Student: The target is 8-oxo-dGTP diphosphatase from Halodesulfovibrio: MKKAITVVAGIVWDGERYLAARRPANAPFGGFWEFPGGKIEPGETPEAALVREFQEELDITPTEWKYWQTLTHEYEELIVTLLFFHITAFEGTLIPQEGHTVQWVMPHEACELDFLKADIPIVQALTTLA

The starting binder is a nanobody, numbered sequentially along its chain: QVQLVESGGGLVQPGGSLRLSCAASGITIGDLVAGWYRQAPGKQRELVARSASGRKPYYADSVKGRFTISRDNDKSTVYLQMNSLKPEDTAVYYCNIGKDGIYKYVDDSSWGQGTQVTVSS

Predicted structure:
């Protein structure tokens, strides 16, 4: 049985733009873009994980969100289930805490960014939201 | 087990060339992200070049036009051709190879031990 993990990710909206985060250049896979988020810890709800991860990574606290969809990616040794949430409100001043560079992008602009493979279907789906 | 062996480093004069190799065993590199990083004494390790299947190569601005990353999938080897070397390129060069996927959630990448490049007049 393959190892399985569940992660949460957030699409933070400001008008028609959403937040994209670029991995630090000195990390593995440096320079790739991703949606902020992380693993759900034992005993944690997806919503609690979402709040915790955004506090840890960006120093903001999501206050309004809506579950959107789930993607499952199967690798040779691992199954990753990603729960995506729209985030439409937050408290705090957004300050990257882990060395990410952030950018507010139109959905069509995001298609030109090198997103992690698991996020590409989400980037594409966001171009068709009216 | 995945093992990465870097080679090809050495001492070279400014303006010279070196070709670094990263030989991978235990994996097929065709679907992987491969990156060359460097670290000079007292500095943070920095990404120099990155190759991933189906994506354009990435190069740091400081090496663009001078360095070329390439792969030989049949030999499971990643290369960094370094031309027009400058003293500022002196560093230990590291290869990192991992699956093109969700690193943030699972870090399955591997690093080599590094190979020294010294550019001095």
């Amino acid at each position: 049985m393959k190892k399985a993990i569940t992660v949460v990710a957030g699409i933070v909206w400001d008008g028609e733009r959403y937040l994209a985060a670029r991995r630090p250049a000195n990390a593995p896979f440096g320079g790739f873009w991703e949606f902020p988020g992380g693993k759900i810890e034992p005993g944690e709800t997806p919503e609690a994980a979402l709040v915790r991860e955004f506090q840890e990574e960006l120093d903001i606290t999501p206050t309004e969100w809506k579950y959107w969809q789930t993607l499952t990616h199967e690798y040779e040794e691992l199954i990753v289930t990603l729960l995506f949430f729209h985030i439409t409100a937050f408290e705090g001043t957004l300050i990257p805490q882990e060395g990410h560079t952030v950018q507010w992008v139109m959905p069509h602009e995001a298609c030109e960014l090198d997103f992690l493979k698991a996020d590409i279907p989400i980037v594409q789906a966001l171009t068709t939201l009216a | 087990q995945v093992q990465l062996v870097e080679s090809g480093g050495g001492l070279v004069q400014p303006g010279g060339s070196l070709r670094l190799s990263c030989a991978a065993s235990g994996i097929t590199i065709g679907d992987l992200v491969a990156g060359w990083y460097r670290q000079a004494p007292g500095k943070q390790r920095e990404l120099v070049a990155r190759s991933a299947s189906g994506r354009k190569p990435y190069y740091a601005d400081s090496v663009k036009g001078r360095f070329t990353i390439s792969r030989d999938n049949d030999k499971s080897t990643v290369y960094l051709q370094m031309n027009s070397l400058k003293p500022e390129d002196t560093a230990v060069y590291y290869c990192n190879i991992g699956k093109d996927g969700i690193y943030k959630y699972v870090d399955d990448s591997s690093w080599g031990q590094g190979t020294q490049v010294t550019v001095s007049s």

How does it sit on the target?

Tutor: It has no reliable placement, so we cannot assign it contacts. Every structure and every effect on binding we discuss is computed, not measured. Each round is compared with the best design so far, the reference.

Student: The first replacement is Y103L, in the binder's CDR3. Does it help, hurt, or make no difference?

Tutor: It is predicted to be neutral. Neither side chain gives a settled pose, and the starting design remains the reference.

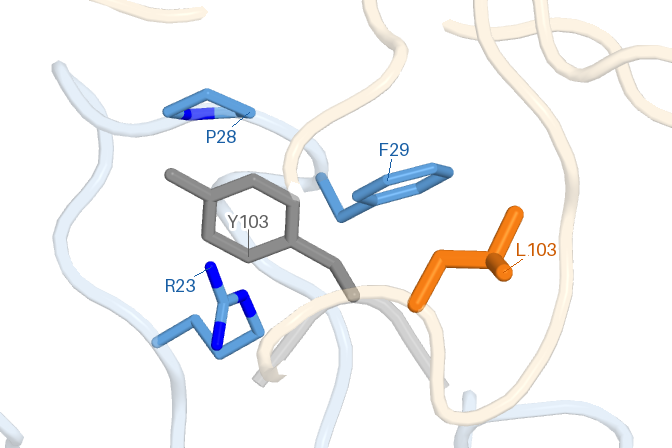
Y103L near target R23, P28 and F29, with the old side chain gray, the new one orange and target residues blue. Each close-up shows one of several predicted models, with close polar atoms joined by dashes; a bond that most other predictions lack is treated as absent in the text.

Student: Is the R55N variant, in CDR2, predicted to be the better binder?

Tutor: No, predicted worse, so it is dropped. It removes a positive charge, but with both poses uncertain, no contact explains the decline.

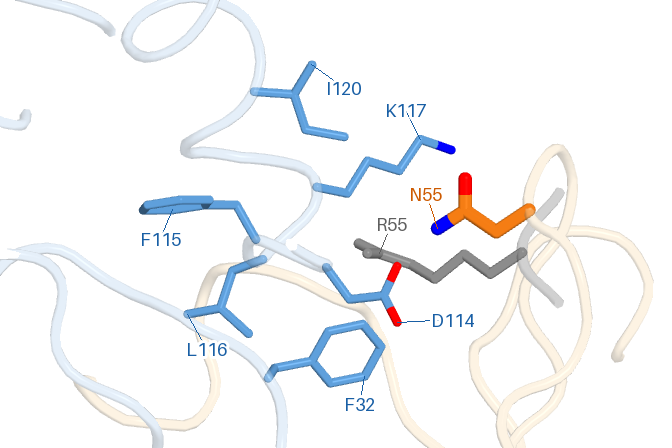
R55N with target F32, D114, F115 and K117.

Student: With G101K, Y103F and S109D together in CDR3, does the binder hold on as well?

Tutor: No, it is expected to hold less well. Its placement stays unclear, and we cannot single out one replacement. None is kept.

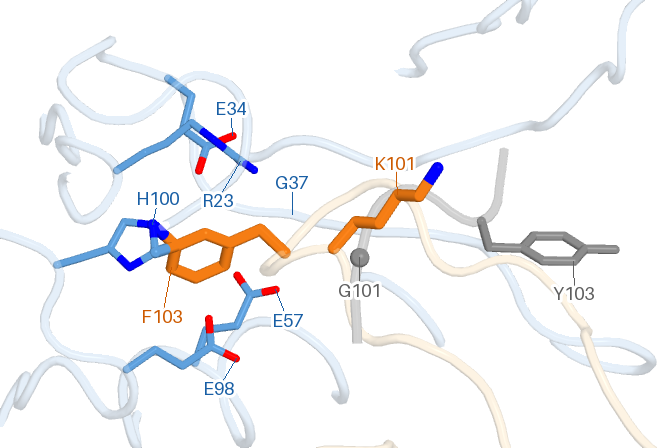
G101K and Y103F near target R23, E34 and E57, with the old binder laid onto the new pose.

Student: Your verdict on S109A, also in CDR3: tighter, looser, or the same?

Tutor: About the same in the prediction. Removing the hydroxyl leaves the pose unresolved, and the reference stands.

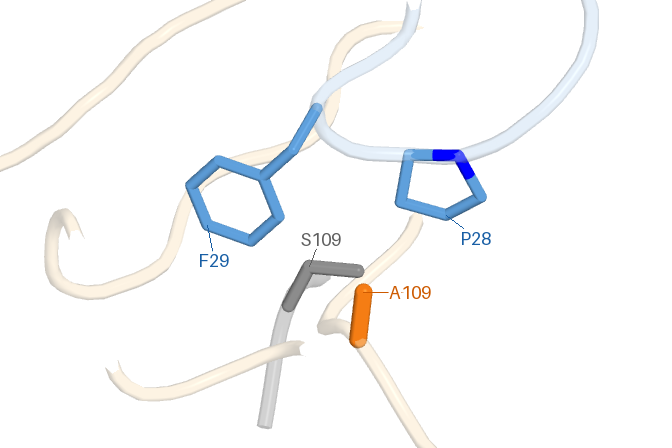
S109A with target P28 and F29.

Student: How do you rate Y103D, which swaps an aromatic ring for an acid?

Tutor: Computed as neutral. D103 now rests against target F29, but that brings no clear advantage, so the tyrosine stays.

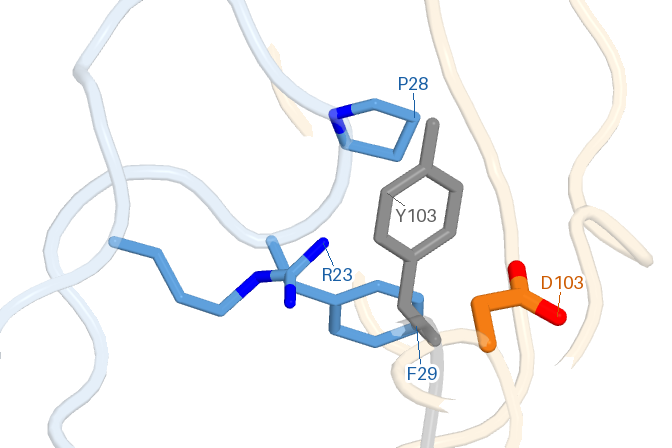
Y103D with target R23, P28 and F29.

Student: Do R50L and Y58W in CDR2, with K104T in CDR3, make a better binder?

Tutor: No, a worse one is predicted, and all are discarded. Two positive charges go at once, but there is no dependable pose to show whether that matters.

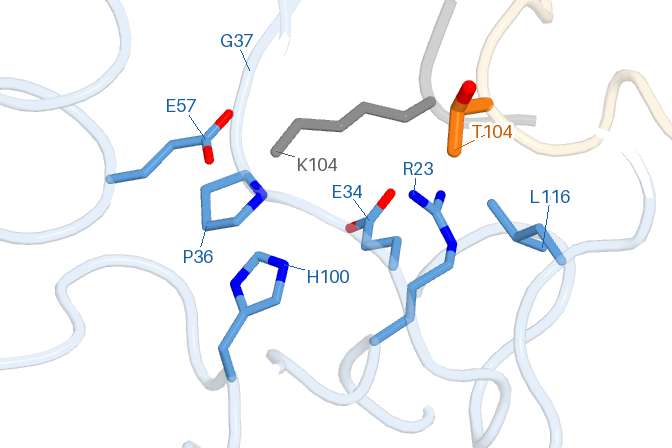
K104T with target R23, E34, E57 and L116.

Student: Does V33A, in CDR1, hold onto the target as well as the reference?

Tutor: No, its modelled hold is weaker. The side chain shrinks, but the uncertain placement offers no explanation. We keep valine.

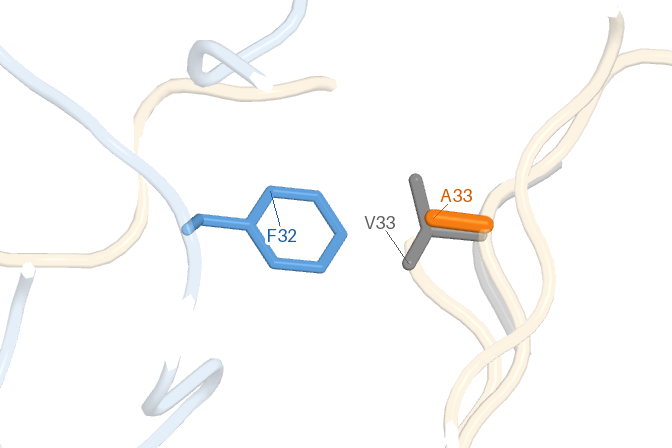
V33A near target F32, with the old binder laid onto the new pose.

Student: Next come N96W, I102W and Y105H in CDR3, where the old residues have no assignable contacts. Tighter, looser, or the same?

Tutor: Predicted tighter, and this becomes the reference. There is now a defined pose: W96 lies against target P28 and F29, W102 meets target A118 and forms a backbone hydrogen bond with target Y75, and H105 touches target G38 and K39. Broad rings suit exposed nonpolar surfaces, which may help anchor the binder, though the credit belongs to the group.

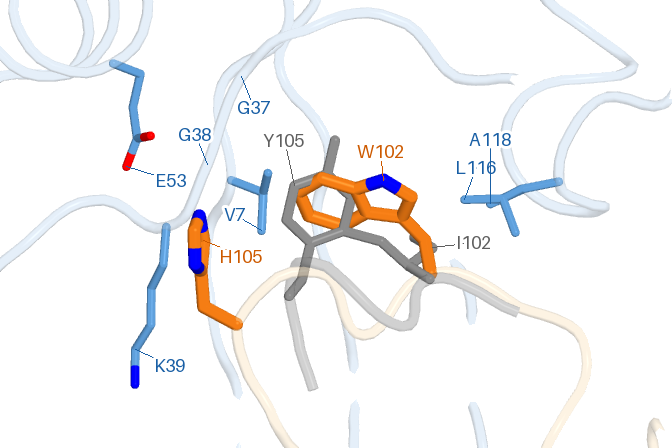
I102W and Y105H with target G38, K39, L116 and A118.

Student: In this reference, binder Y103 packs against target V80. Does Y103G help or hurt, or is it neutral?

Tutor: It is predicted to help, and is carried forward. G103 only grazes target F29, and W102 loses its hydrogen bond to target Y75, while H105 gains target V7. Perhaps glycine lets CDR3 settle more comfortably. Leucine and aspartate made little difference here, but they came before the reference had a defined pose.

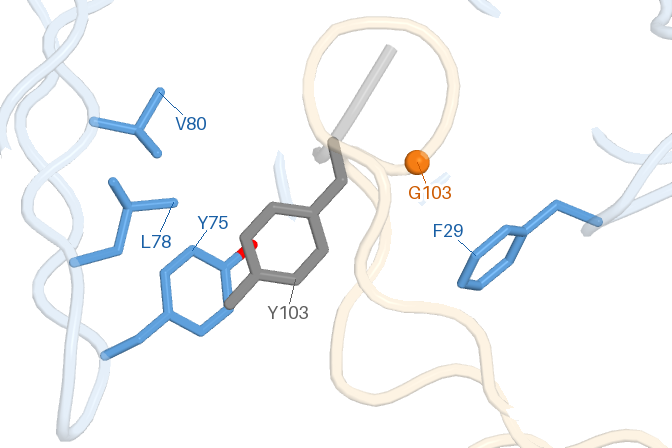
Y103G with target F29, Y75, L78 and V80.

Student: Binder Y58 just brushes target R22. Is Y58L predicted to be better?

Tutor: Yes, predicted better, giving a new reference. L58 packs against target G31. A glycine leaves its backbone exposed, and a compact nonpolar side chain probably fits there more closely than a tyrosine.

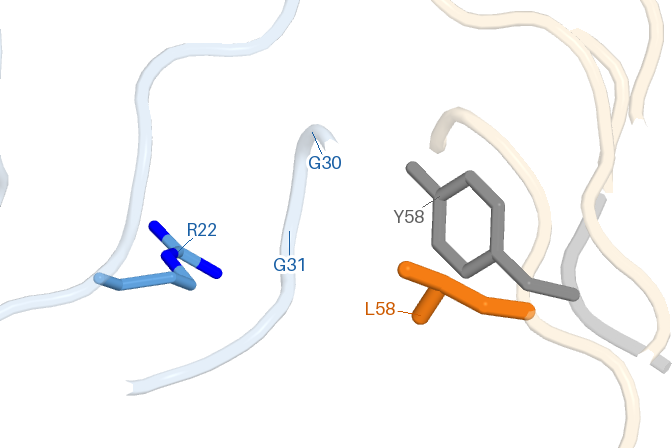
Y58L with target R22, G30 and G31.

Student: Now R50Y, W102L and G103F. Binder R50 contacts target F32 and forms a salt bridge with target D114. W102 touches target H73, Y75, L82 and A118, and again has its backbone hydrogen bond to Y75. G103 has no lasting contact. Does the variant hold on as well?

Tutor: No, it is predicted to hold far less well, and is set aside. Y50 packs on target F29, G30 and F32 and hydrogen bonds to the F29 and G30 backbone, while F103 reaches target V7 and L82. But L102 retains only target Y75, neither position 50 nor R55 pairs with target D114 any longer, and binder L47 leaves target A25 and G30. The new contacts apparently cannot repay those losses, though we cannot divide the blame.

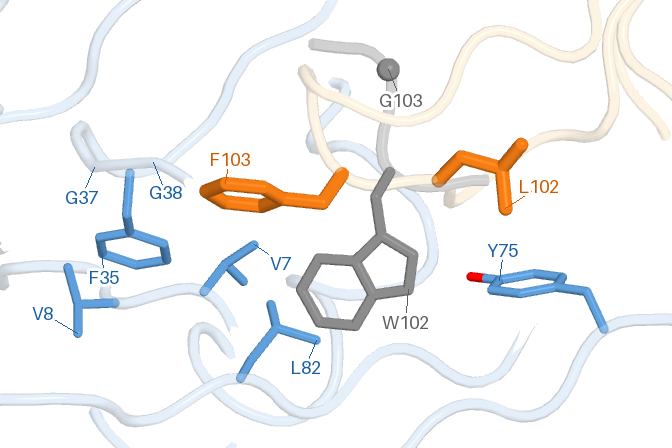
W102L and G103F with target V7, Y75 and L82.

Student: The binder's own G30, in CDR1, makes no consistent contact. What is the verdict on G30S?

Tutor: Essentially the same predicted binding. Serine also stays clear of the target, which probably explains it. The reference is unchanged.

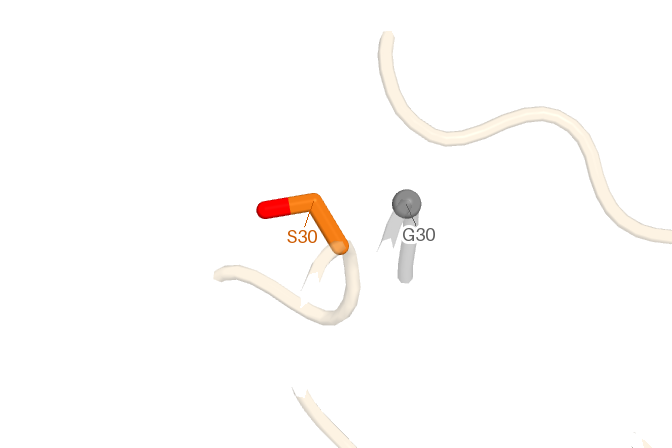
G30S, with no target residue near enough to be drawn.

Student: Binder L58 sits against target G31. How does L58D rate?

Tutor: It hurts greatly in the prediction, so leucine stays. D58 has no stable contact. In the binder's framework, Y37 loses its hydrogen bond to the target G30 backbone, and L47 loses both packing and a backbone hydrogen bond with target A25. Burying an unpaired charge is costly, so aspartate may unseat this whole patch.

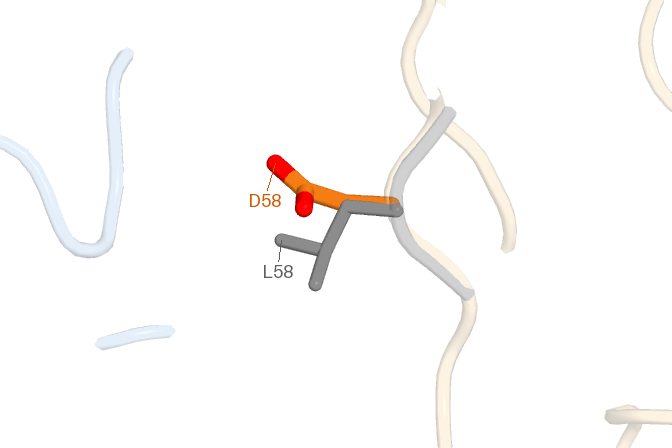
L58D, with the old binder laid onto the new pose and no target residue near enough to be drawn.

Student: Binder V33 packs against target F29 and F32. Is V33M the better binder?

Tutor: No, predicted far worse, and it is rejected. M33 still touches both rings, yet Y37 loses its bond to target G30, and L47 loses its hold on target A25. The longer side chain may prop the surfaces apart.

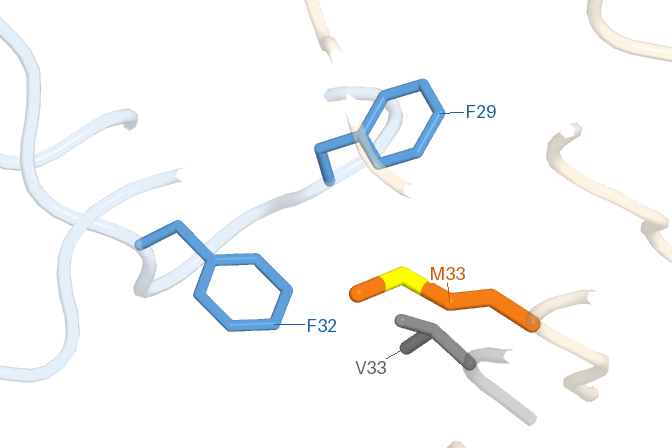
V33M with target F29 and F32.

Student: V33T keeps roughly the shape of the valine on those rings. Does it hold on as well?

Tutor: No, the computed hold is much weaker, and valine stays. T33 only skims target F29 and F32. Binder K99 gains target Y75, but Y37 comes off target A27 and L47 off target A25. With alanine and methionine also faring worse, this spot seems to need both valine's size and its nonpolar surface.

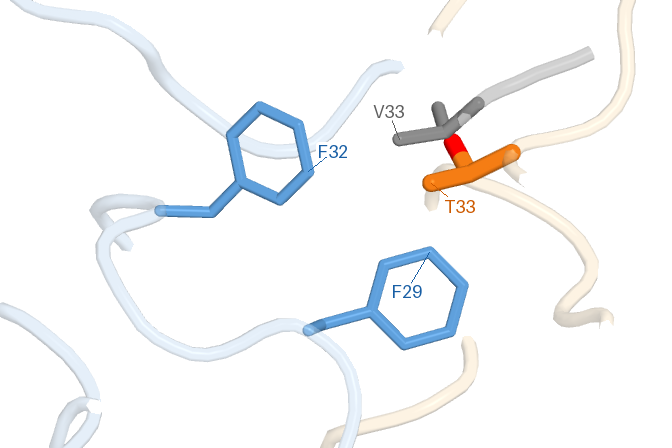
V33T with target F29 and F32.

Student: R50G removes the side chain that contacts target F32 and pairs with target D114. Tighter, looser, or the same?

Tutor: Far looser, as modelled, so arginine is retained. G50 makes no lasting contact. Binder D31 gains a salt bridge with target K117, R55 reaches target I120, and L58 reaches target F32, without making up the loss. Arginine probably suits this spot because it supplies both a long packing surface and a charge. The earlier combinations that replaced it fared worse too.

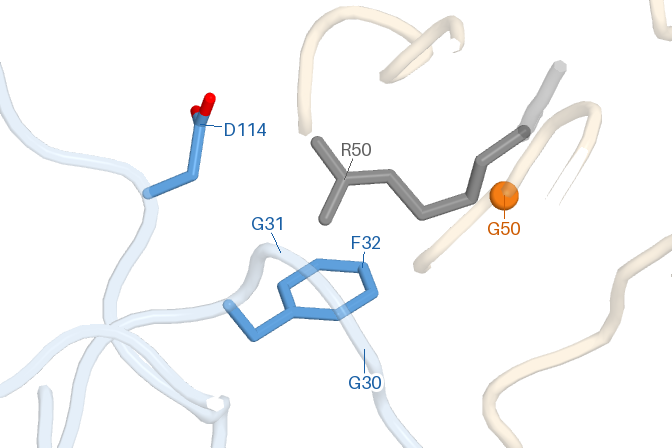
R50G with target G30, G31, F32 and D114.

Student: Now G30S with G101P. Binder G30 has no consistent contact, and G101 lightly touches target F29, Y75, L116 and A118. Does the pair help, hurt, or change nothing?

Tutor: It is predicted to help greatly, and becomes the reference. S30 still makes no steady contact, while P101 packs against target Y75. Binder D31 and L32 join it there, and D100 meets target L78. Meanwhile W102 gives up packing on target Y75 and L82, and V106 leaves target L78. Since G30S alone was neutral, proline is the likely driver, although it was not tried by itself. It packs well on aromatic rings and may stiffen CDR3 in a useful shape.

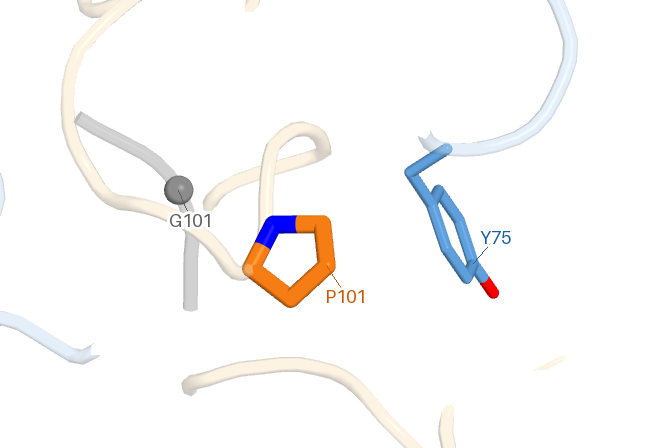
G101P with target Y75.

Student: Which design is best overall?

Tutor: That last one, carrying G30S, Y58L, N96W, G101P, I102W, Y103G and Y105H. It has a confidently modelled interface and is predicted to bind far better than the start.

Its sequence is: QVQLVESGGGLVQPGGSLRLSCAASGITISDLVAGWYRQAPGKQRELVARSASGRKPLYADSVKGRFTISRDNDKSTVYLQMNSLKPEDTAVYYCWIGKDPWGKHVDDSSWGQGTQVTVSS

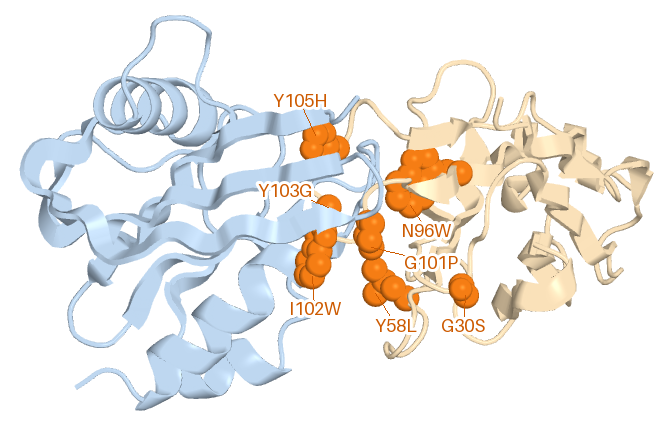
The final complex, with the target pale blue, the binder pale orange and side chains that differ from the start as orange spheres.

Student: So what does this target want from a binder?

Tutor: The predictions favor a close fit around the target stretch from A25 to F32. That means a small, branched, nonpolar valine at binder 33 against F29 and F32, and a nonpolar leucine at 58 against G31. Binder W96 covers P28 and F29, while framework Y37 and L47 hydrogen bond to the loop's backbone. Beside this patch, they favor arginines at binder 50 and 55, both paired with target D114.

In CDR3, they favor proline at 101 against target Y75 and glycine at 103. The best design also has a broad tryptophan at 102, spanning target H73, V80 and A118, and histidine at 105, near target I5 and I79, though neither was introduced alone. Binder K104 pairs with target E34 and D119, despite the like charge of target R23 nearby, and binder D107 and D108 pair with target K39 and K3. Those salt bridges were not tested individually.

The predictions argue against shrinking, lengthening or adding polarity at binder 33, putting an acid at 58, or removing the arginine at 50. They also warn against judging a replacement by its own contacts alone: most of the large setbacks come with the framework losing its grip on the target loop around A25.